# Variants of a minibinder against acyl-coenzyme A thioesterase THEM4

The target was acyl-coenzyme A thioesterase THEM4 from Actinomycetes.

Target sequence: MSGYLVDDATPDEIEAERATYAPLAEATRLLADLSIRTRVPPADAALAREHLDAAIALLGKDVDDESYGVRHSRAGITRAWGNAVVGIRNPVAPPLAIVHHDDRVSAEFELSAAYEGPPSLVHGGVSALILDQLLGEAAAAAGKPGMTGTLTVRYRRATPLGALRGEARVDRVDGIKTYAVGHIADAEGVCVEAEGVFILPRWARSEQAAPTKFE

Starting binder, the initial reference: MKQLVRDLDALSEEAERNPEDPTLPDRGADLIRPYFAGDDKKVRDNAGYAFQVFMARLNAARAAARRAQ

Structure prediction before any mutation:
Amino acid sequence: MSGYLVDDATPDEIEAERATYAPLAEATRLLADLSIRTRVPPADAALAREHLDAAIALLGKDVDDESYGVRHSRAGITRAWGNAVVGIRNPVAPPLAIVHHDDRVSAEFELSAAYEGPPSLVHGGVSALILDQLLGEAAAAAGKPGMTGTLTVRYRRATPLGALRGEARVDRVDGIKTYAVGHIADAEGVCVEAEGVFILPRWARSEQAAPTKFE
Amino acid sequence: MKQLVRDLDALSEEAERNPEDPTLPDRGADLIRPYFAGDDKKVRDNAGYAFQVFMARLNAARAAARRAQ
């Protein structure tokens, strides 16, 4: 089974999975930052490598054939735990924990040296990745999920590594298109802005939701 | 698949009228179940995505209802 899934996971089973694997992902995130910034002697680096090889062998004993995907329990709990921005099991993710408000979504997060582009600054592509997810979350929270059709990113000033805040909201809806806007900010204000157009894929449109077309 | 999308859209409209109905997630899952029985990955992926659209509409409706309380 792949992609978007519905399963029978109970809340207790979901919590047990989180308790088992989220700390592993968190430790792996710390390891990524340390790997960049460590100054341990070569002997200690070699020993650390041996421990990593053992960990890789252990984790590799039983793995899913497919990516994690998006999993919905029958009780209504949604897990995108392998997602590159919000995935709590994905060490590549910061991760963002999305906070829902009446009219927007937000997240507070930290970007370590693992996300560096220019010296001490967030890579512009990382900002785009995060904003793509945030704007899509806003669209979904408004009941208008879609796939990114266009993402426009405006880099207003350099985004420093460290503590950051993101916000996104739906600007307008035009049929199958949802226009969302958002930004990433540091303590001094907005660093990067984005506008995105999210489009309900053709095969997911009902006759009521889409313009009339022959198929 | 077109019928599934229509059925899920109708269920989404029902969710928007009565978002606190606890049966809605199960009813949506039941609608997609036949599409997971086959071995066509594209069909399963499309059905799963259609369910995700339904769940997003349900969750948005539930959030709006809770704000009104």

All structures and binding changes were computed, not measured.

(1) The binder received leucine in place of both Asp9, which hydrogen-bonded to target Ser206, and Phe36, which lay against target Leu5. The pair was predicted to be damaging. The mutant could not be placed reliably on the target, so no contacts explained the result.

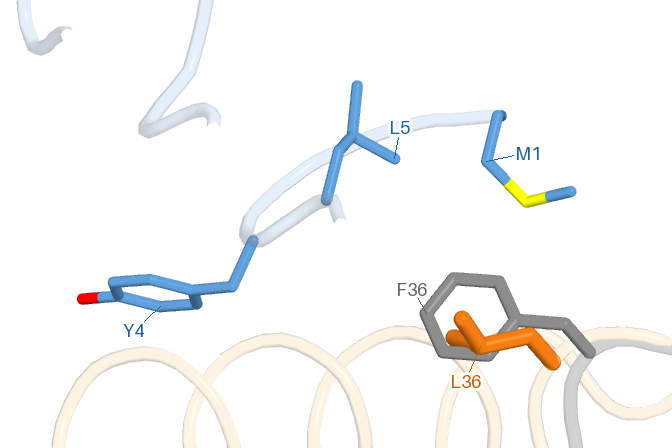
Leucine (orange) in place of Phe36 (gray), overlaid on the reference pose, with target Met1, Tyr4 and Leu5 (blue). Only one of the repeated predictions is pictured each time, with dashes for its possible hydrogen bonds; the text counts only contacts that most of the models share.

(2) This mutant had tyrosine in place of Pro25, which grazed target Arg74 and Gly76, and valine in place of Ile32, which rested on target Val6. These second-helix mutations were computed to be favorable, and the mutant became the reference. Tyr25 hydrogen-bonded to the target's His72 backbone and lay along Ser73 and Arg74, perhaps outweighing the shorter valine's fainter contact with Val6.

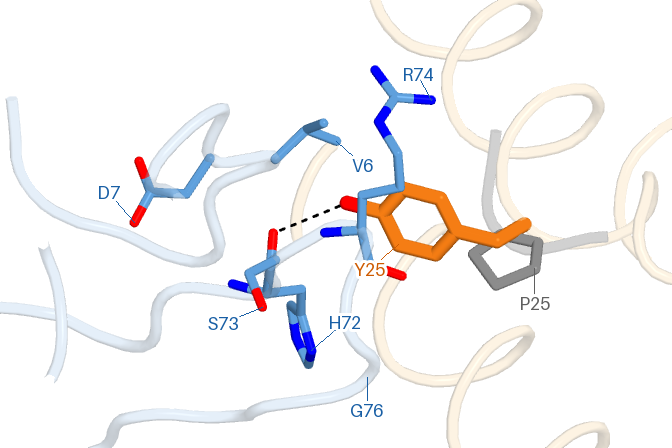
Tyrosine in place of Pro25, with target His72, Ser73 and Arg74.

(3) Histidine in place of that Tyr25 came with valine in place of Phe51, which contacted target Val6 and His72, and arginine in place of Ala60, which skimmed target Ala141 to Gly143. The combination was predicted to be strongly deleterious. No dependable binding arrangement emerged; losing two large rings was one possible cause.

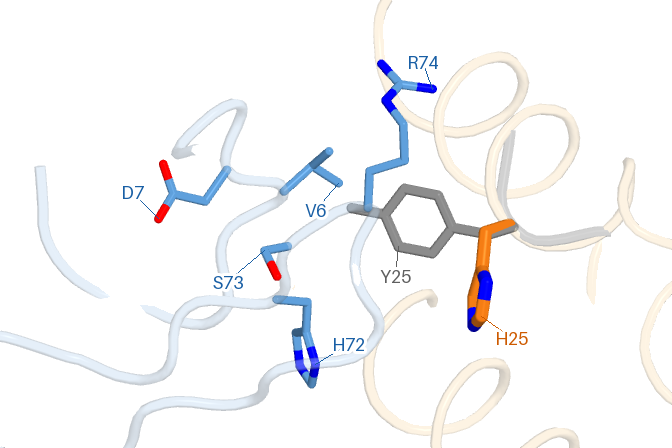
Histidine in place of Tyr25, overlaid on the reference pose, with target His72, Ser73 and Arg74.

(4) The mutations were tyrosine in place of Val5, isoleucine in place of Tyr49 and methionine in place of Ala60. Val5 had touched target Ala204 and Ser206, while Tyr49, on the third helix, spanned target Tyr4, Met147, Pro201, Trp203 and Ala204. Together they were computed to be highly unfavorable. Tyr5 met target Trp203 and Met60 met target Ala141 and Ala142, but Ile49 kept only Tyr4 and Trp203. A short, branched side chain probably could not cover this broad, largely nonpolar patch.

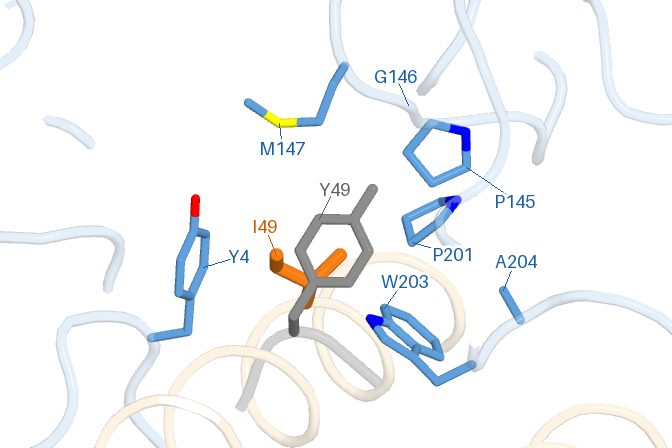
Isoleucine in place of Tyr49, with target Tyr4, Met147, Pro201 and Trp203.

(5) Glutamine in place of Tyr25 and arginine in place of Phe51 altered two residues that engaged target His72. This was predicted to be deleterious. Both new side chains hydrogen-bonded to the target backbone, Gln25 at Ala75 and Arg51 at Ser73, but these bonds apparently did not repay the lost nonpolar contact.

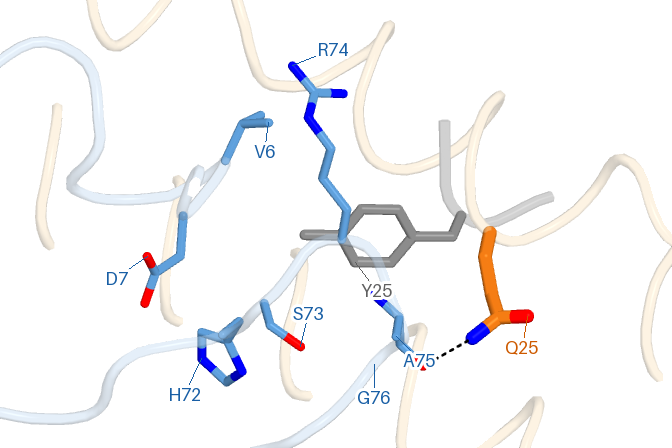
Glutamine in place of Tyr25, with target His72, Arg74 and Ala75.

(6) Threonine in place of Val5, beside target Ala204 and Ser206, accompanied phenylalanine in place of Arg44 and tryptophan in place of Gly48, which brushed target Met1 and Tyr4, respectively. The set was predicted to be severely damaging. The modelled complex was too uncertain to interpret, although a bulky indole may not have fitted where glycine sat.

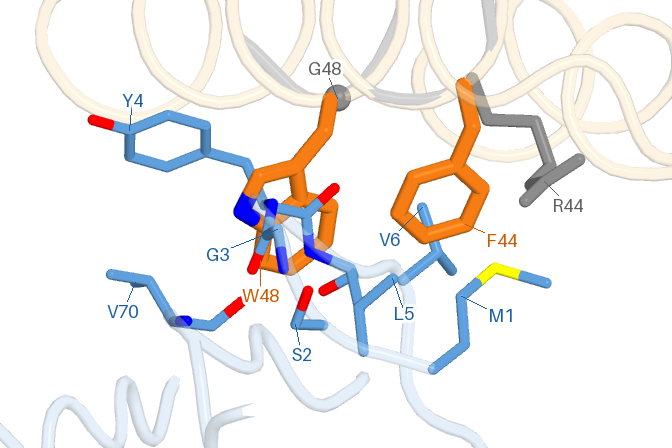
Tryptophan in place of Gly48 and phenylalanine in place of Arg44, overlaid on the reference pose, with target Met1 to Val6.

(7) Aspartate was put in place of Arg67, which formed a salt bridge with target Asp102. This lone mutation was computed to be unfavorable. Two carboxylates now lay close together, presumably turning attraction into repulsion.

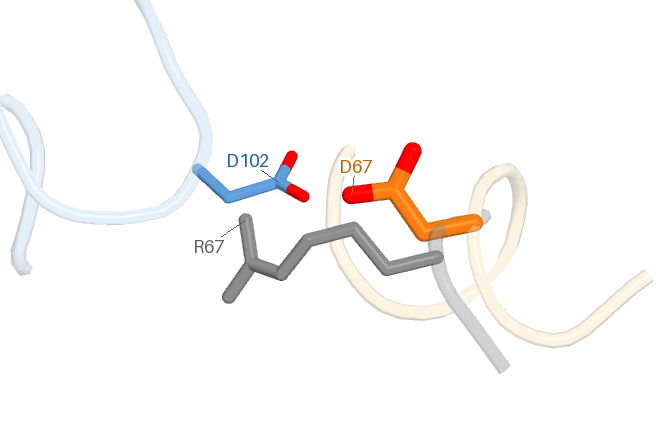
Aspartate in place of Arg67, with target Asp102.

(8) Glutamine was put in place of Phe36, which in this reference leaned on target Val6. The mutation was predicted to be beneficial and joined the reference. Gln36 hydrogen-bonded to the backbone of target Tyr4, while binder Asp9 lost its bond to target Ser206. An amide can pair with a strand's exposed backbone, as a phenyl ring cannot, which likely explained the gain.

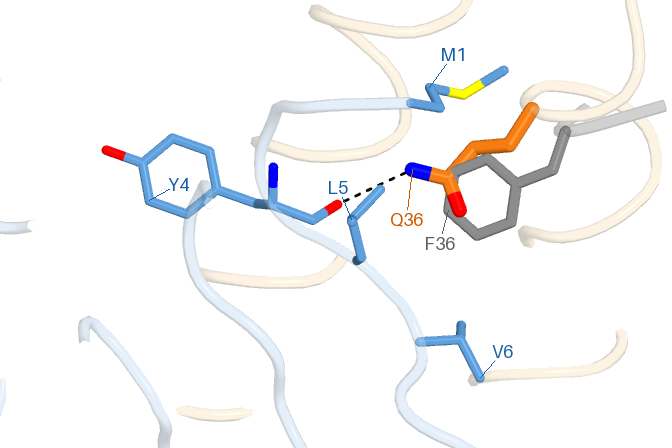
Glutamine in place of Phe36, with target Tyr4, Leu5 and Val6.

(9) Serine in place of Tyr49 was paired with leucine in place of Ala60, which lightly touched target Ala141 to Gly143. The tyrosine had covered target Tyr4, Met147, Pro201 and Ala204 and hydrogen-bonded to the Gly146 backbone. The mutations were predicted to be damaging. Both new residues made only glancing contacts, again suggesting that position 49 needed a large ring.

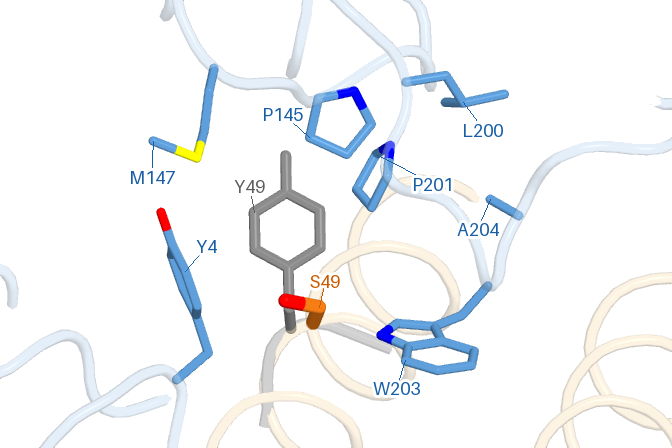
Serine in place of Tyr49, with target Tyr4, Met147, Pro201 and Trp203.

(10) This mutant carried leucine in place of Gln36, tyrosine in place of Phe51 and leucine in place of Met55. On the target, Gln36 had bonded to the Tyr4 backbone, Phe51 had touched Leu5, Val6 and His72, and Met55 had touched His72. The result was computed to be strongly unfavorable. All three replacements still made contact, but Leu36 could not supply the hydrogen bond, Tyr51 no longer reached Leu5, and binder Tyr25 lost its bonds to the target backbone. Any of these losses could have contributed.

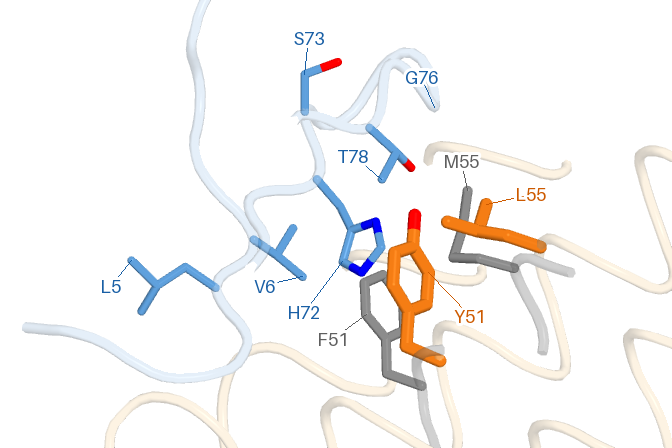
Tyrosine in place of Phe51 and leucine in place of Met55, with target Leu5, Val6 and His72.

(11) The binder took isoleucine in place of Val5, beside target Ala204 and Ser206; aspartate in place of Glu13, which had no consistent partner; and arginine in place of Gln52, against target Tyr4. The set was predicted to be about neutral, and the reference stood. Ile5 kept valine's contacts and Asp13 stayed unengaged, as might be expected of conservative mutations. Arg52 added a hydrogen bond to target Tyr4 and contact with Pro145, without evident net benefit.

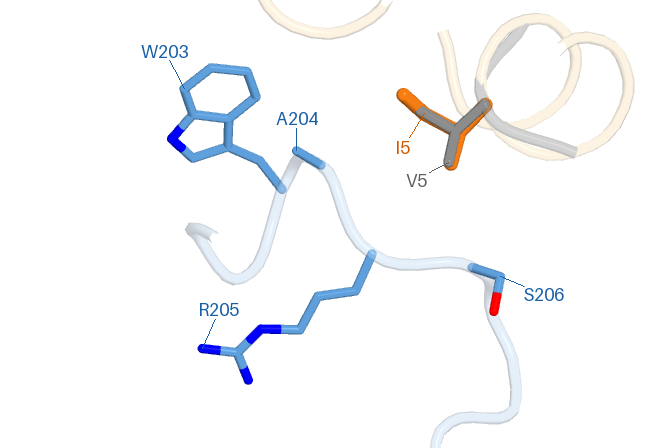
Isoleucine in place of Val5, with target Ala204 and Ser206.

(12) Proline in place of Phe51, which sat against target Leu5, Val6 and His72, was combined with histidine in place of Arg57, which touched target Gly143. These were predicted to be highly deleterious. The binder's position was left uncertain. Proline lacks a backbone amide hydrogen and may have distorted the third helix, besides removing the aromatic ring.

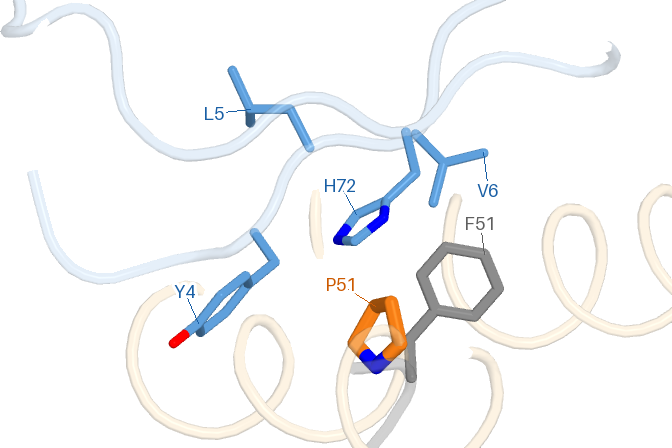
Proline in place of Phe51, with target Leu5, Val6 and His72.

(13) Proline in place of Tyr25 came with serine in place of Asp45 and leucine in place of Met55. On the target, Tyr25 had hydrogen-bonded to the Asp7 and His72 backbones, Asp45 had grazed Ser2, and Met55 had rested on His72. Predicted to be advantageous, all three entered the reference. Pro25 met target Ala75, Ser45 bonded to the target's Tyr4 backbone, and Leu55 reached target Gly76 as well as His72. Binder Ala29 and Asp30 also engaged target Arg74, the latter through a salt bridge. Together these contacts seemingly more than replaced the tyrosine's.

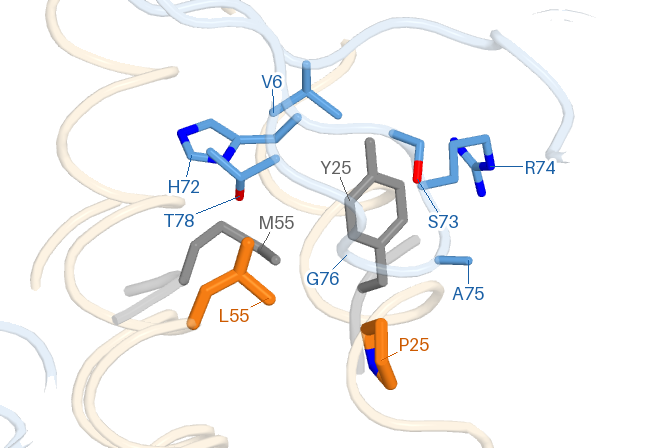
Proline in place of Tyr25 and leucine in place of Met55, with target His72, Ala75 and Gly76.

(14) The mutations were tyrosine in place of Arg6, which made no lasting contact, and serine in place of Gly48, which skimmed target Tyr4, Leu5 and His72. They were computed to be very unfavorable. Tyr6 only brushed target Ala209, Ser48 pressed on target Leu5, and the second helix lost contacts with target Arg74 and Ala75. Even a small side chain at position 48 may have shifted the binder, though this was not tested alone.

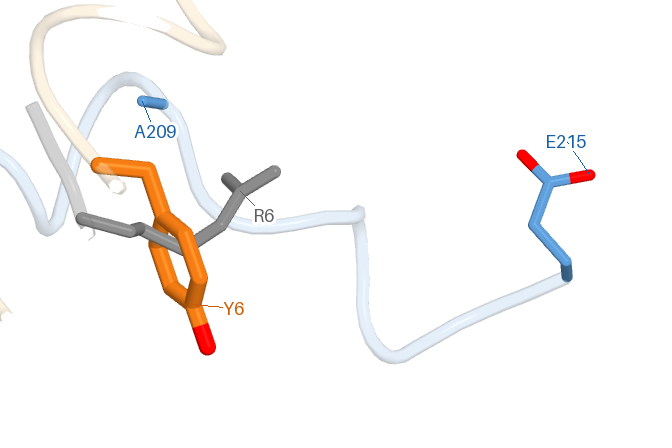
Tyrosine in place of Arg6, with target Ala209 and Glu215.

(15) Histidine in place of the unengaged Arg6 accompanied glutamate in place of Asp26, which was salt-bridged to target Arg74, and aspartate in place of Arg33, which lay near that same arginine. The trio was predicted to be beneficial and gave the new reference. His6 found no steady partner, and binder Gln36 lost its bond to target Tyr4. Glu26, however, kept the salt bridge and backbone hydrogen bond while also lying against Arg74, and Asp33 added a salt bridge to it. Exchanging repulsion for attraction was the likeliest explanation.

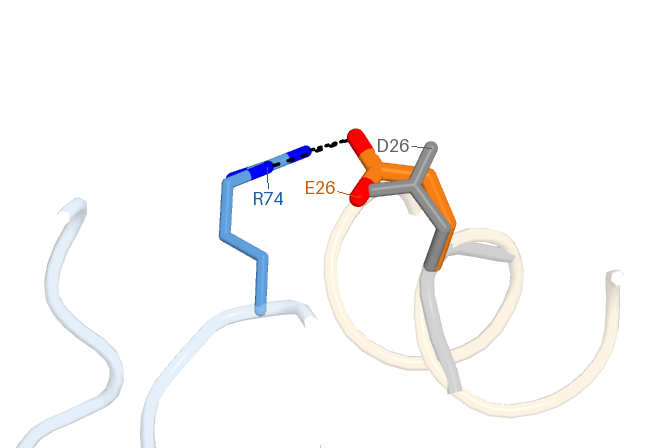
Glutamate in place of Asp26, with target Arg74.

(16) Tyrosine in place of Ser45, which bonded to the target's Tyr4 backbone, was joined by valine in place of Asn46, which touched target Trp203. The pair was computed to be unfavorable. Val46 stayed on Trp203, while Tyr45 spread over target Met1, Gly3 and Tyr4 without the hydrogen bond, which may have been worth more than the added surface.

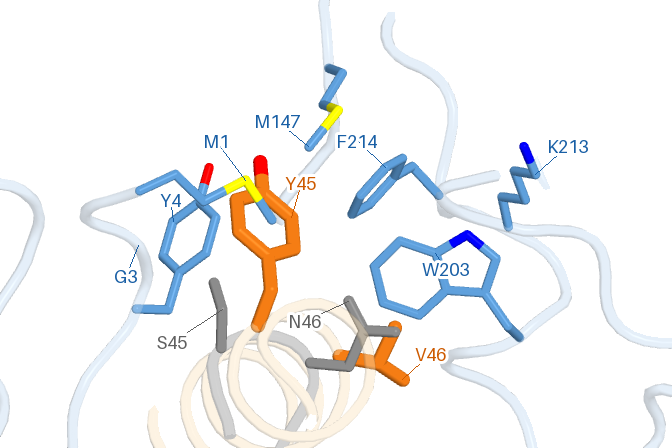
Tyrosine in place of Ser45 and valine in place of Asn46, with target Met1, Tyr4 and Trp203.

The best design was mutant 15, predicted to bind far better than the start, with a confidently modelled interface. It differed from the start by His6, Glu26, Val32, Asp33, Gln36, Ser45 and Leu55.

Final sequence: MKQLVHDLDALSEEAERNPEDPTLPERGADLVDPYQAGDDKKVRSNAGYAFQVFLARLNAARAAARRAQ

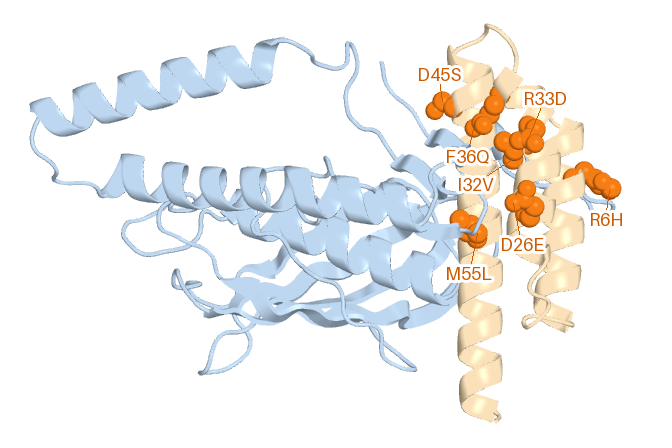
The final complex, with the target pale blue, the binder pale orange and side chains that differ from the start as orange spheres.

The predictions favored a binder with an aromatic center: Tyr49 across the target patch around Tyr4, Met147, Pro201 and Trp203, and Phe51 against target Val6 and His72. Around it they favored complementary charges, with acidic residues at 26, 30 and 33 facing target Arg74 and arginine at 67 facing target Asp102. Neutral polar side chains suited the backbone of the target's first strand, where Gln36 finally bonded to Val6 and Ser45 to Tyr4. Binder position 25 accommodated proline or tyrosine, depending on the accompanying mutations. The predictions argued against an acid at 67 and, less certainly because these mutations came in combinations, against removing the ring at 49 or 51, enlarging Gly48, or using leucine at 36 or tyrosine at 45.